Nanobody edits against the thioesterase YigI

The target is the medium/long-chain acyl-CoA thioesterase YigI.

Target sequence: MVPMHKAQDPHFVERVRASFARQPAMVLIGASMPVVEAGYTEIHLPHKPHITQQHGYIHGGVVGMIADSAAGYAASTLTAHETGVLTVEYKLNLLAPAEGQLLIAEGSVVRYGRTLIVTRAEVLAVKHGKKTLCALMQQTIMAVHGKKEKAPQDPLEERQTWNIRA

Starting nanobody, numbered sequentially along the chain: QVQLQESGGGLVQAGGSLRLSCAVSGITVSTNAMYWYRQAPGKQRELVAIIQTNGNTYYADSAKGRFTISRDNTKNTVYLQMDNLKPEDTAVYYCNAYRRRRDYWGQGTQVTVSS

Structure prediction before any mutation:
């Protein structure tokens, strides 16, 4: 059951979709975000060999990536245009193997506060068209007022003097 | 109402080709991930191909190099081009979308590959 929420930014769908399209981690793993609604998102991730752990299930870290992003973008759908979101913490419970052909992360806002936003993500493993809950996340997000998400820049041109290794 | 209608199935000899179509209404193929599944008699349904909202594609190992998923946004239609067909490809092929916690399935189209 998706809670009913009202977005502050009338253009939140375009803003959130653009942000997702710019996230290199989501591009790397091959995820898409077909659903963007006020307080609710869905991220779909096909199974690929390059994101699996040693037994062929999707790596628990990758499960966490799509849960974190789905819950985070769910919060972002409710913020004002100039307000950013930062993940403060989350707890991820891996409830069943992430097996099958596809994962679907369903992110939703539990409570929207001025400073803190509590979100949840449920991750479904799709095998033979049947869906099984394989992970659950509760996430705390901080609203950061006056922060604007940057458009992509050439990272090599700007970041050559700050080589991040760890 | 969301509706998915598959067509283009039939009987073909091994090595032949078929192009399946999925006519979609109620949702837009360019803003949804769209799926092809298949189910052979007595077997579990299996994912064949995905076309994601950004146009990226995924193929099951059994389909790689032989099948191509595509879409026509002006006709709101998804296609599955199947080349070099094998008897093992004999199945009912289903078009599918999942959106807002709901599954949408077409009724399927039969593909039969004779040896």
């Amino acid at each position: 059951m998706v809670p009913m929420h009202k977005a502050q930014d009338p253009h939140f769908v375009e803003r959130v979709r653009a942000s997702f399209a710019r996230q290199p981690a989501m591009v790397l793993i091959g995820a898409s975000m077909p659903v963007v609604e006020a307080g609710y998102t869905e991220i779909h991730l096909p199974h690929k060999p390059h994101i699996t752990q040693q037994h062929g299930y999707i790596h628990g870290g990758v499960v966490g990536m799509i849960a974190d992003s789905a819950a985070g973008y769910a919060a972002s759908t409710l913020t004002a245009h100039e307000t950013g979101v930062l993940t403060v913490e989350y707890k991820l419970n891996l409830l069943a193997p992430a097996e099958g052909q596809l994962l679907i992360a369903e992110g939703s806002v539990v409570r929207y506060g001025r400073t803190l936003i509590v979100t949840r993500a449920e991750v479904l493993a799709v095998k033979h068209g049947k869906k099984t809950l394989c992970a659950l996340m509760q996430q705390t997000i901080m609203a950061v007022h006056g922060k604007k998400e940057k458009a992509p820049q050439d990272p090599l041109e700007e970041r050559q003097t700050w080589n991040i290794r760890a | 109402q969301v509706q998915l209608q598959e067509s283009g199935g039939g009987l073909v000899q091994a090595g032949g080709s078929l192009r399946l179509s999925c006519a979609v209404s109620g949702i837009t193929v360019s803003t949804n991930a769209m799926y092809w599944y298949r189910q052979a008699p007595g077997k579990q349904r299996e994912l064949v191909a995905i076309i994601q909202t950004n146009g990226n594609t995924y193929y099951a190992d059994s389909a790689k190099g032989r099948f191509t998923i595509s879409r026509d946004n002006t006709k709101n239609t998804v296609y599955l081009q199947m080349d070099n067909l094998k008897p093992e490809d004999t199945a009912v092929y289903y078009c599918n979308a999942y959106r807002r916690r709901r599954d949408y399935w077409g009724q399927g189209t039969q593909v039969t590959v004779s040896s």

All structures and changes in binding described here are computed predictions, not measurements.

What happens when the binder's CDR3 takes the edit Y98I?

Result: The edit is predicted to be severely damaging, and no reliable pose emerges. Y98 lies against the target's strand residues E42, H44, I104 and K131 and hydrogen-bonds to its E106. Isoleucine is shorter and has no hydroxyl, so it probably cannot span this partly polar patch.

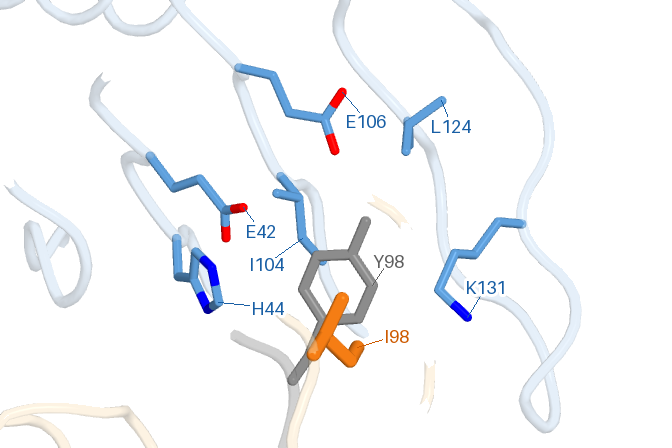
Y98I beside target E42, H44, I104, E106 and K131, with the old side chain gray, the new one orange and target residues blue. In every panel, a dashed line is a polar contact in that particular model; a bond that most other predictions lack is treated as absent in the text.

How does a variant with T31N in CDR1 and T53S in CDR2 fare?

Result: It far outperforms the starting design in silico and becomes the working design. Position 31 still only grazes target R17 and P34, position 53 still rests on P34, and the binder's framework Y37 gains contact with target G129. These modest differences hardly explain so large a gain, and neither edit can be credited alone.

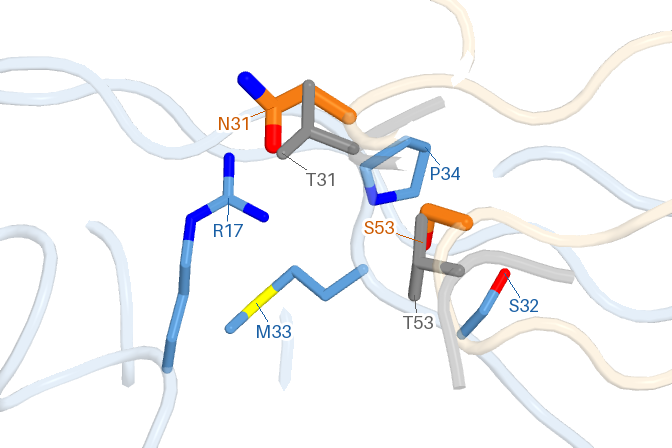
T31N and T53S near target R17, S32, M33 and P34.

What does Y35L in CDR1 do?

Result: It is predicted to be tolerated, with no clear gain, and is not kept. Leucine gives up the tyrosine's hydrogen bond to target H44 and only brushes L102, while binder D103 gains packing against target K131. That hydrogen bond appears dispensable here.

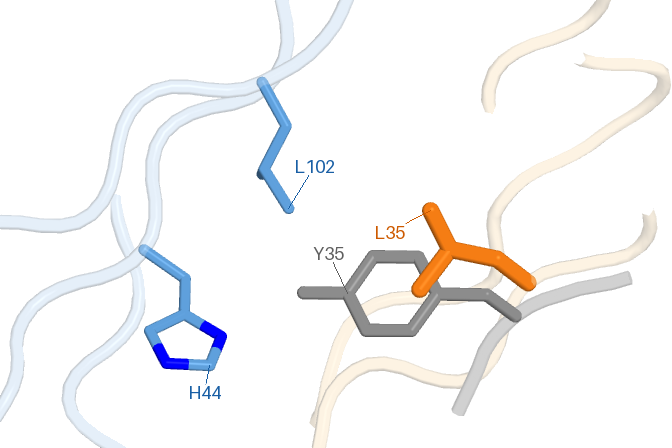
Y35L with target H44 and L102.

What follows from Y58E in CDR2?

Result: The modelled interface improves, and the edit joins the working design. Tyrosine packs against the target's loop residue K48 and nearby P46. Glutamate keeps the P46 contact and forms a salt bridge with K48, so matching the lysine's charge is the likely benefit.

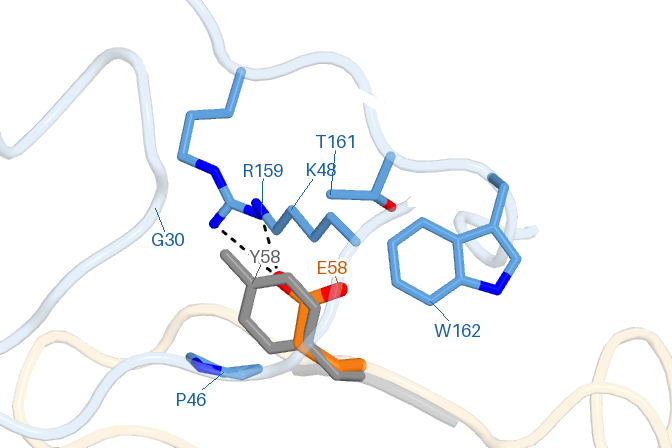
Y58E with target P46 and K48.

How does the neighboring CDR2 edit Y59P compare?

Result: It underperforms the working design in silico and is dropped. Neither residue makes steady contact with the target, so contacts do not explain the loss. Proline restricts the backbone and may disturb the segment carrying binder E58.

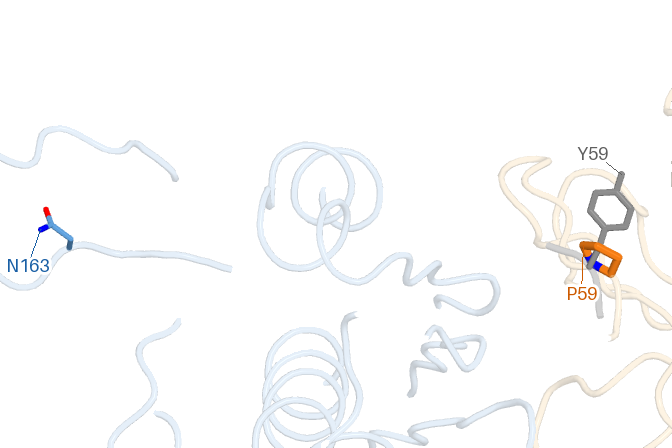
Y59P with target N163.

What is the effect of Q52T in CDR2?

Result: It is computed to be strongly unfavorable and is discarded. Glutamine hydrogen-bonds to the target's G30 backbone and S32, and packs against S32 and P46. The shorter threonine seems unable to reach, keeping only faint contact with S32 and P46. Binder Y98 and R100 gain some packing, but I50 loses target P46, and framework Q44 and R45 lose target H128.

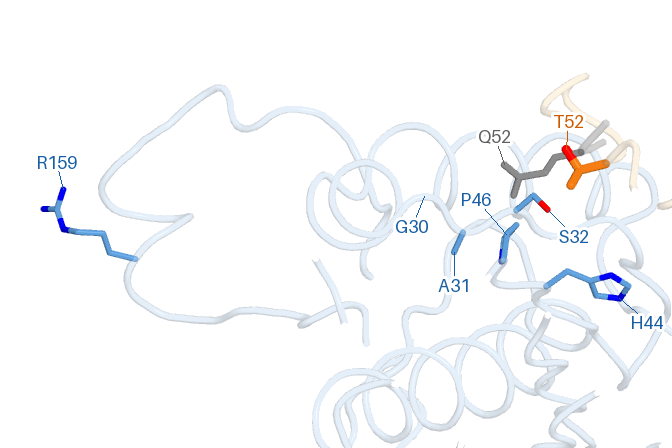
Q52T with target G30, S32 and P46.

What happens with Y98E and R99F together in CDR3?

Result: The modelled interface deteriorates sharply, leaving no dependable pose, and both edits are dropped. Besides the Y98 ring, the variant removes R99, which hydrogen-bonds to the target's P34 backbone, touches V35 and forms a salt bridge with E37. A glutamate near target E42 and E106 may also be repelled, though the two edits cannot be separated.

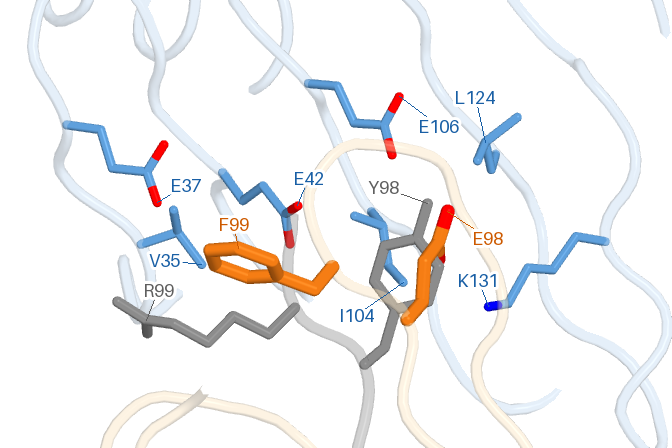
Y98E and R99F with target V35, E37, E42, I104 and E106.

How does R101I in CDR3 fare?

Result: It is predicted to be highly damaging, yields no trustworthy pose and is set aside. Arginine packs against target Y40 and forms a salt bridge with E106, while its backbone hydrogen-bonds to E42. Isoleucine has neither the length nor the positive charge that this acidic surface seems to call for.

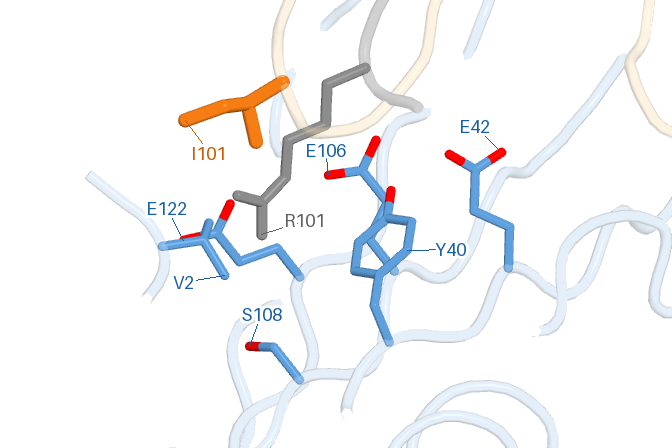
R101I with target Y40, E42 and E106.

What comes of pairing A33V in CDR1 with D103E in CDR3?

Result: The variant performs about equally in silico, so the working design stands. E103 preserves the salt bridge with target K131, and V33 lightly touches target H44, L102 and I104. The pose shifts: binder Y35 trades target H44 and L102 for G129, which binder Y37 loses, and binder N31 gains a hydrogen bond to the target's P34 backbone. Gains and losses may cancel.

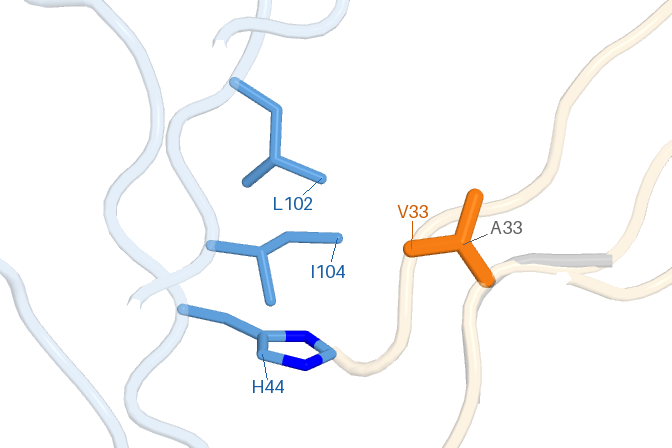
A33V near target H44, L102 and I104, with the old binder laid onto the new pose.

What does the binder's CDR1 edit N32S do?

Result: It is computed to be favorable and is carried into the working design. Asparagine and serine both just skim target P34, so the contacts offer no explanation. The smaller residue may suit the loop's shape better.

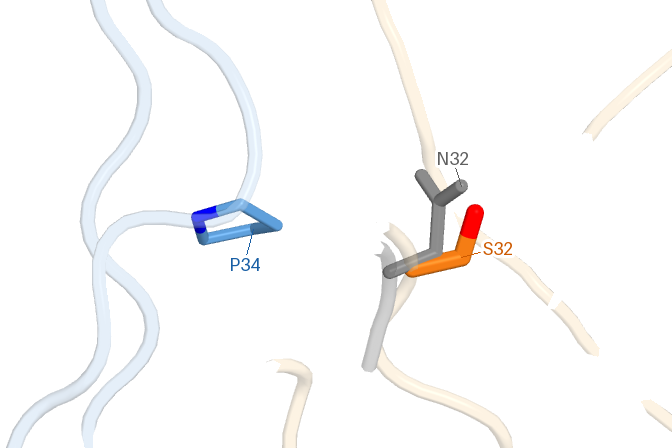
N32S with target P34.

What is the outcome of Y98N in CDR3?

Result: It underperforms badly in silico, with no credible pose, and is not retained. Asparagine can form hydrogen bonds, but is probably too short to reach target E106 or cover H44 and I104 as tyrosine does. Polarity alone does not appear to replace the ring.

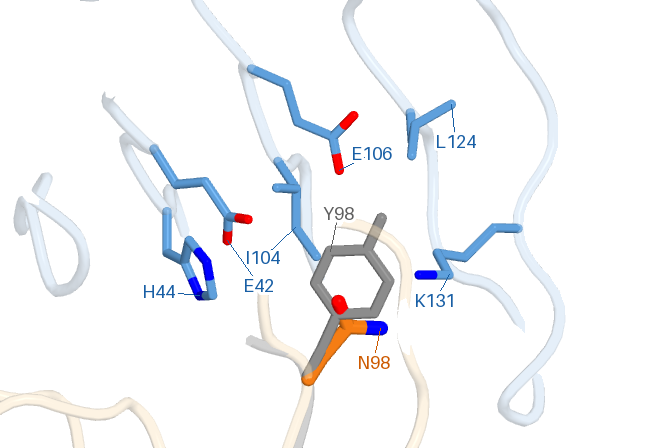
Y98N with target E42, H44, I104, E106 and K131.

How do N54Q in CDR2 and R100I in CDR3 fare together?

Result: The pair is predicted to be neutral and is not adopted. Q54 packs against target S32, which asparagine only grazes. I100 loses the salt bridge with target E37 but lies against V35, E37 and Y40, and its backbone still hydrogen-bonds to E42. Added packing at either position may offset the lost charge pair.

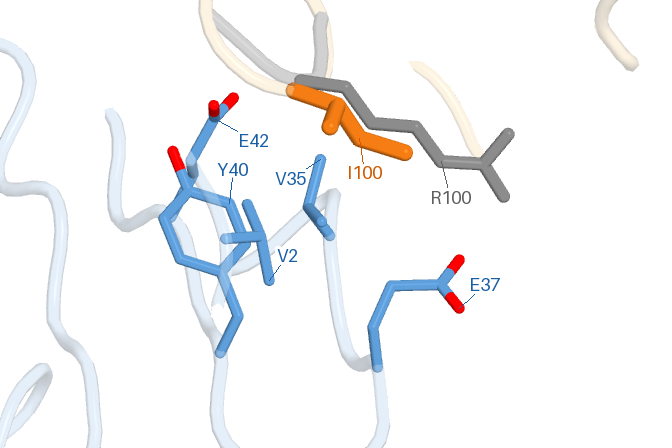
R100I with target V35, E37, Y40 and E42.

What happens with Y35N in CDR1 plus S53G in CDR2?

Result: The combination is computed to be very unfavorable and is dropped. Position 35 loses target H44 and L102, and position 53 loses P34. Since leucine is tolerated at 35, the missing H44 hydrogen bond is unlikely to be the whole cause. Lost bulk at 35, a more flexible CDR2, or both could be responsible.

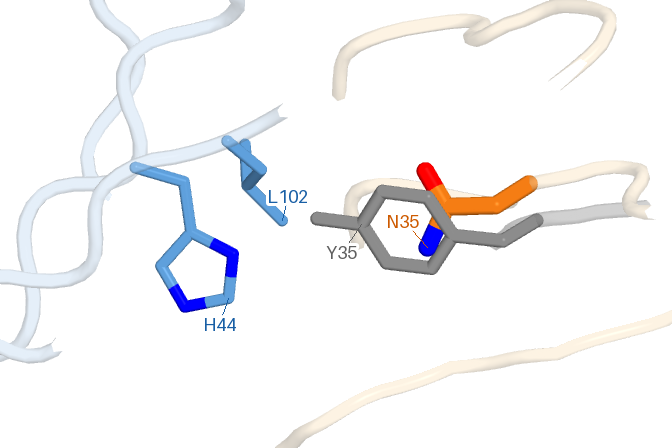
Y35N with target H44 and L102.

What is the effect of Q52F in CDR2 with D103S in CDR3?

Result: The modelled interface deteriorates greatly, and neither edit is kept. Phenylalanine packs against target P46 and L102, but its ring cannot hydrogen-bond to G30 or S32. Serine gives up the salt bridge with target K131. Binder R101 also trades target Y40 and E42 for a salt bridge with E122, and R99 loses target V35. Either edit could be costly, though Q52T already suggests that glutamine matters.

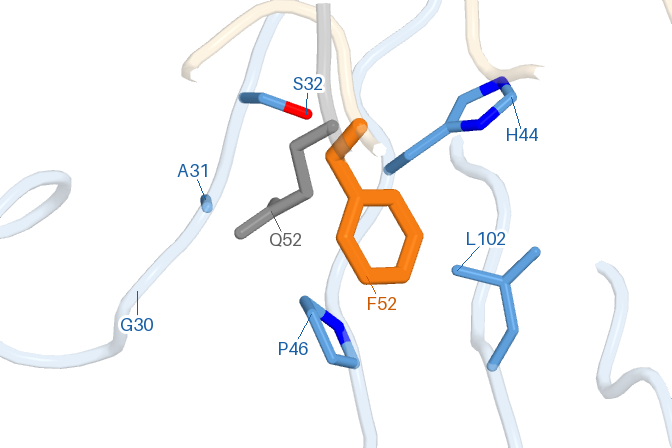
Q52F with target G30, S32, P46 and L102.

How does Y35S in CDR1 combined with R101Y in CDR3 compare?

Result: It is predicted to be severely damaging, with no reliable pose, and is discarded. Serine removes the ring that meets target H44 and L102, and tyrosine at 101 cannot form a salt bridge with target E106. Losing the arginine may be enough, as with R101I, but the serine's share is unknown.

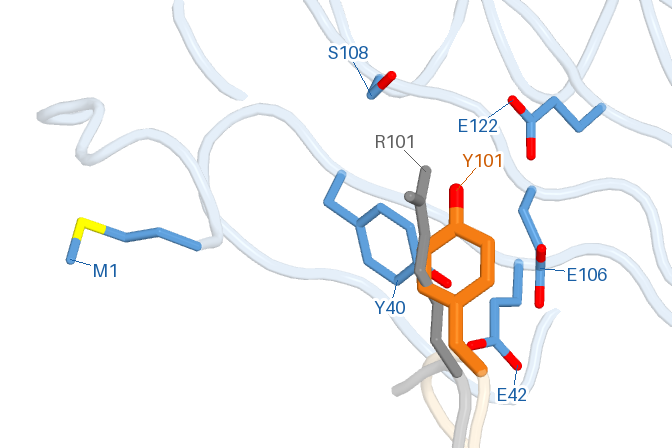
R101Y with target Y40, E42 and E106.

What does I50V in CDR2 do?

Result: It heavily underperforms the working design in silico and is left out. Isoleucine packs against target P46, whereas valine, one carbon smaller, makes no steady contact. This nonpolar fit appears to depend closely on reach.

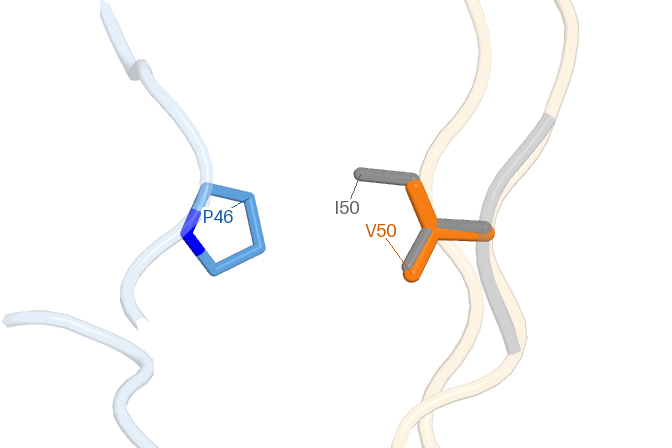
I50V with target P46.

What follows from A33L in CDR1?

Result: The edit is computed to be unfavorable and is not taken forward. Alanine sits against target H44, while leucine meets L102, I104 and V126 in a shifted pose. Binder Y35 exchanges target H44 and L102 for G129 and K131, Y37 loses target G129, and I50 gains target H128. Valine was tolerated alongside D103E, but leucine may be too large to accommodate without cost.

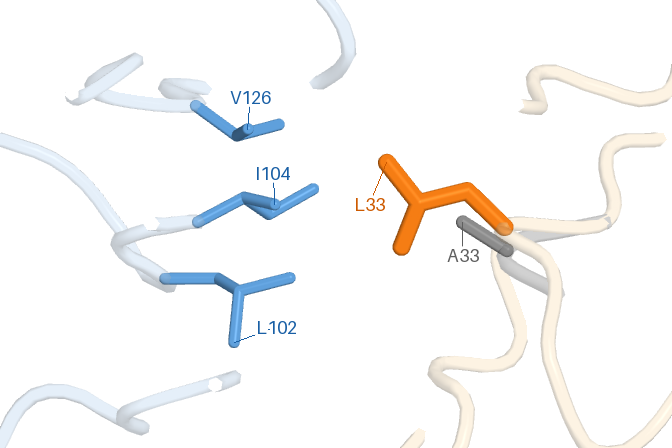
A33L near target L102, I104 and V126, with the old binder laid onto the new pose.

How do S53D in CDR2 and Y98F in CDR3 fare together?

Result: The modelled interface deteriorates, and both edits are dropped. D53 keeps target P34 and adds a salt bridge with R17 and a hydrogen bond to S32, while binder E58 gains packing against target K48. F98 retains target E42, I104 and K131 but loses H44 and E106, including the hydrogen bond. The missing hydroxyl is a plausible cause, although a cost from aspartate cannot be excluded.

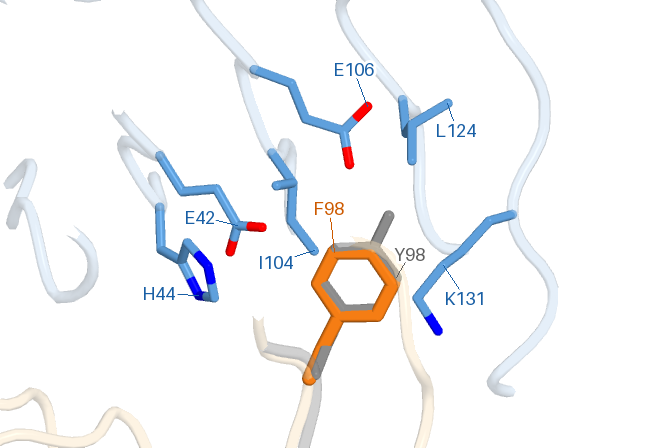
Y98F with target E42, H44, I104, E106 and K131.

The best design overall carries T31N, N32S, T53S and Y58E. It far outperforms the starting nanobody in silico, and its interface is predicted with confidence.

Final sequence: QVQLQESGGGLVQAGGSLRLSCAVSGITVSNSAMYWYRQAPGKQRELVAIIQSNGNTEYADSAKGRFTISRDNTKNTVYLQMDNLKPEDTAVYYCNAYRRRRDYWGQGTQVTVSS

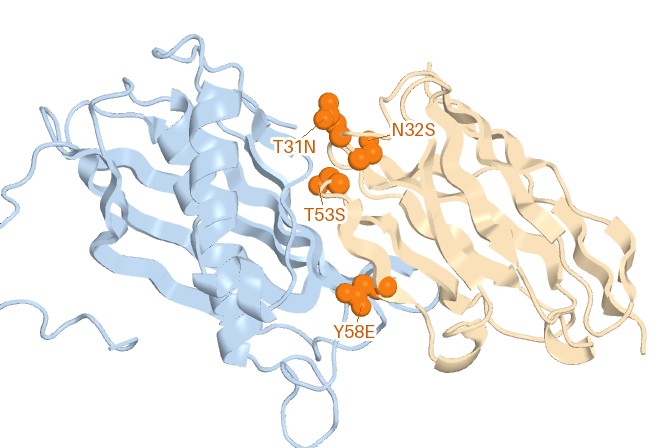
The whole final complex, with the target pale blue, the binder pale orange and side chains that differ from the start as orange spheres.

Against YigI, the predictions favor a CDR3 with tyrosine at 98, covering target E42, H44 and I104 and hydrogen-bonding to E106, and arginine at 101 to pair with E106. In CDR2, they favor isoleucine at 50 against target P46, glutamine at 52 reaching G30 and S32, and glutamate at 58 facing K48. Serine is favored at binder position 32, as is the combination of N31 and S53, for reasons the contacts leave unclear.

There appears to be more freedom at binder position 35, which accepts leucine, and, judging from paired edits, at 100, which accepts isoleucine, and 103, where either acidic residue pairs with target K131. The predictions argue against replacing the binder's Y98 or R101, shortening I50 or Q52, or introducing leucine at 33 or proline at 59.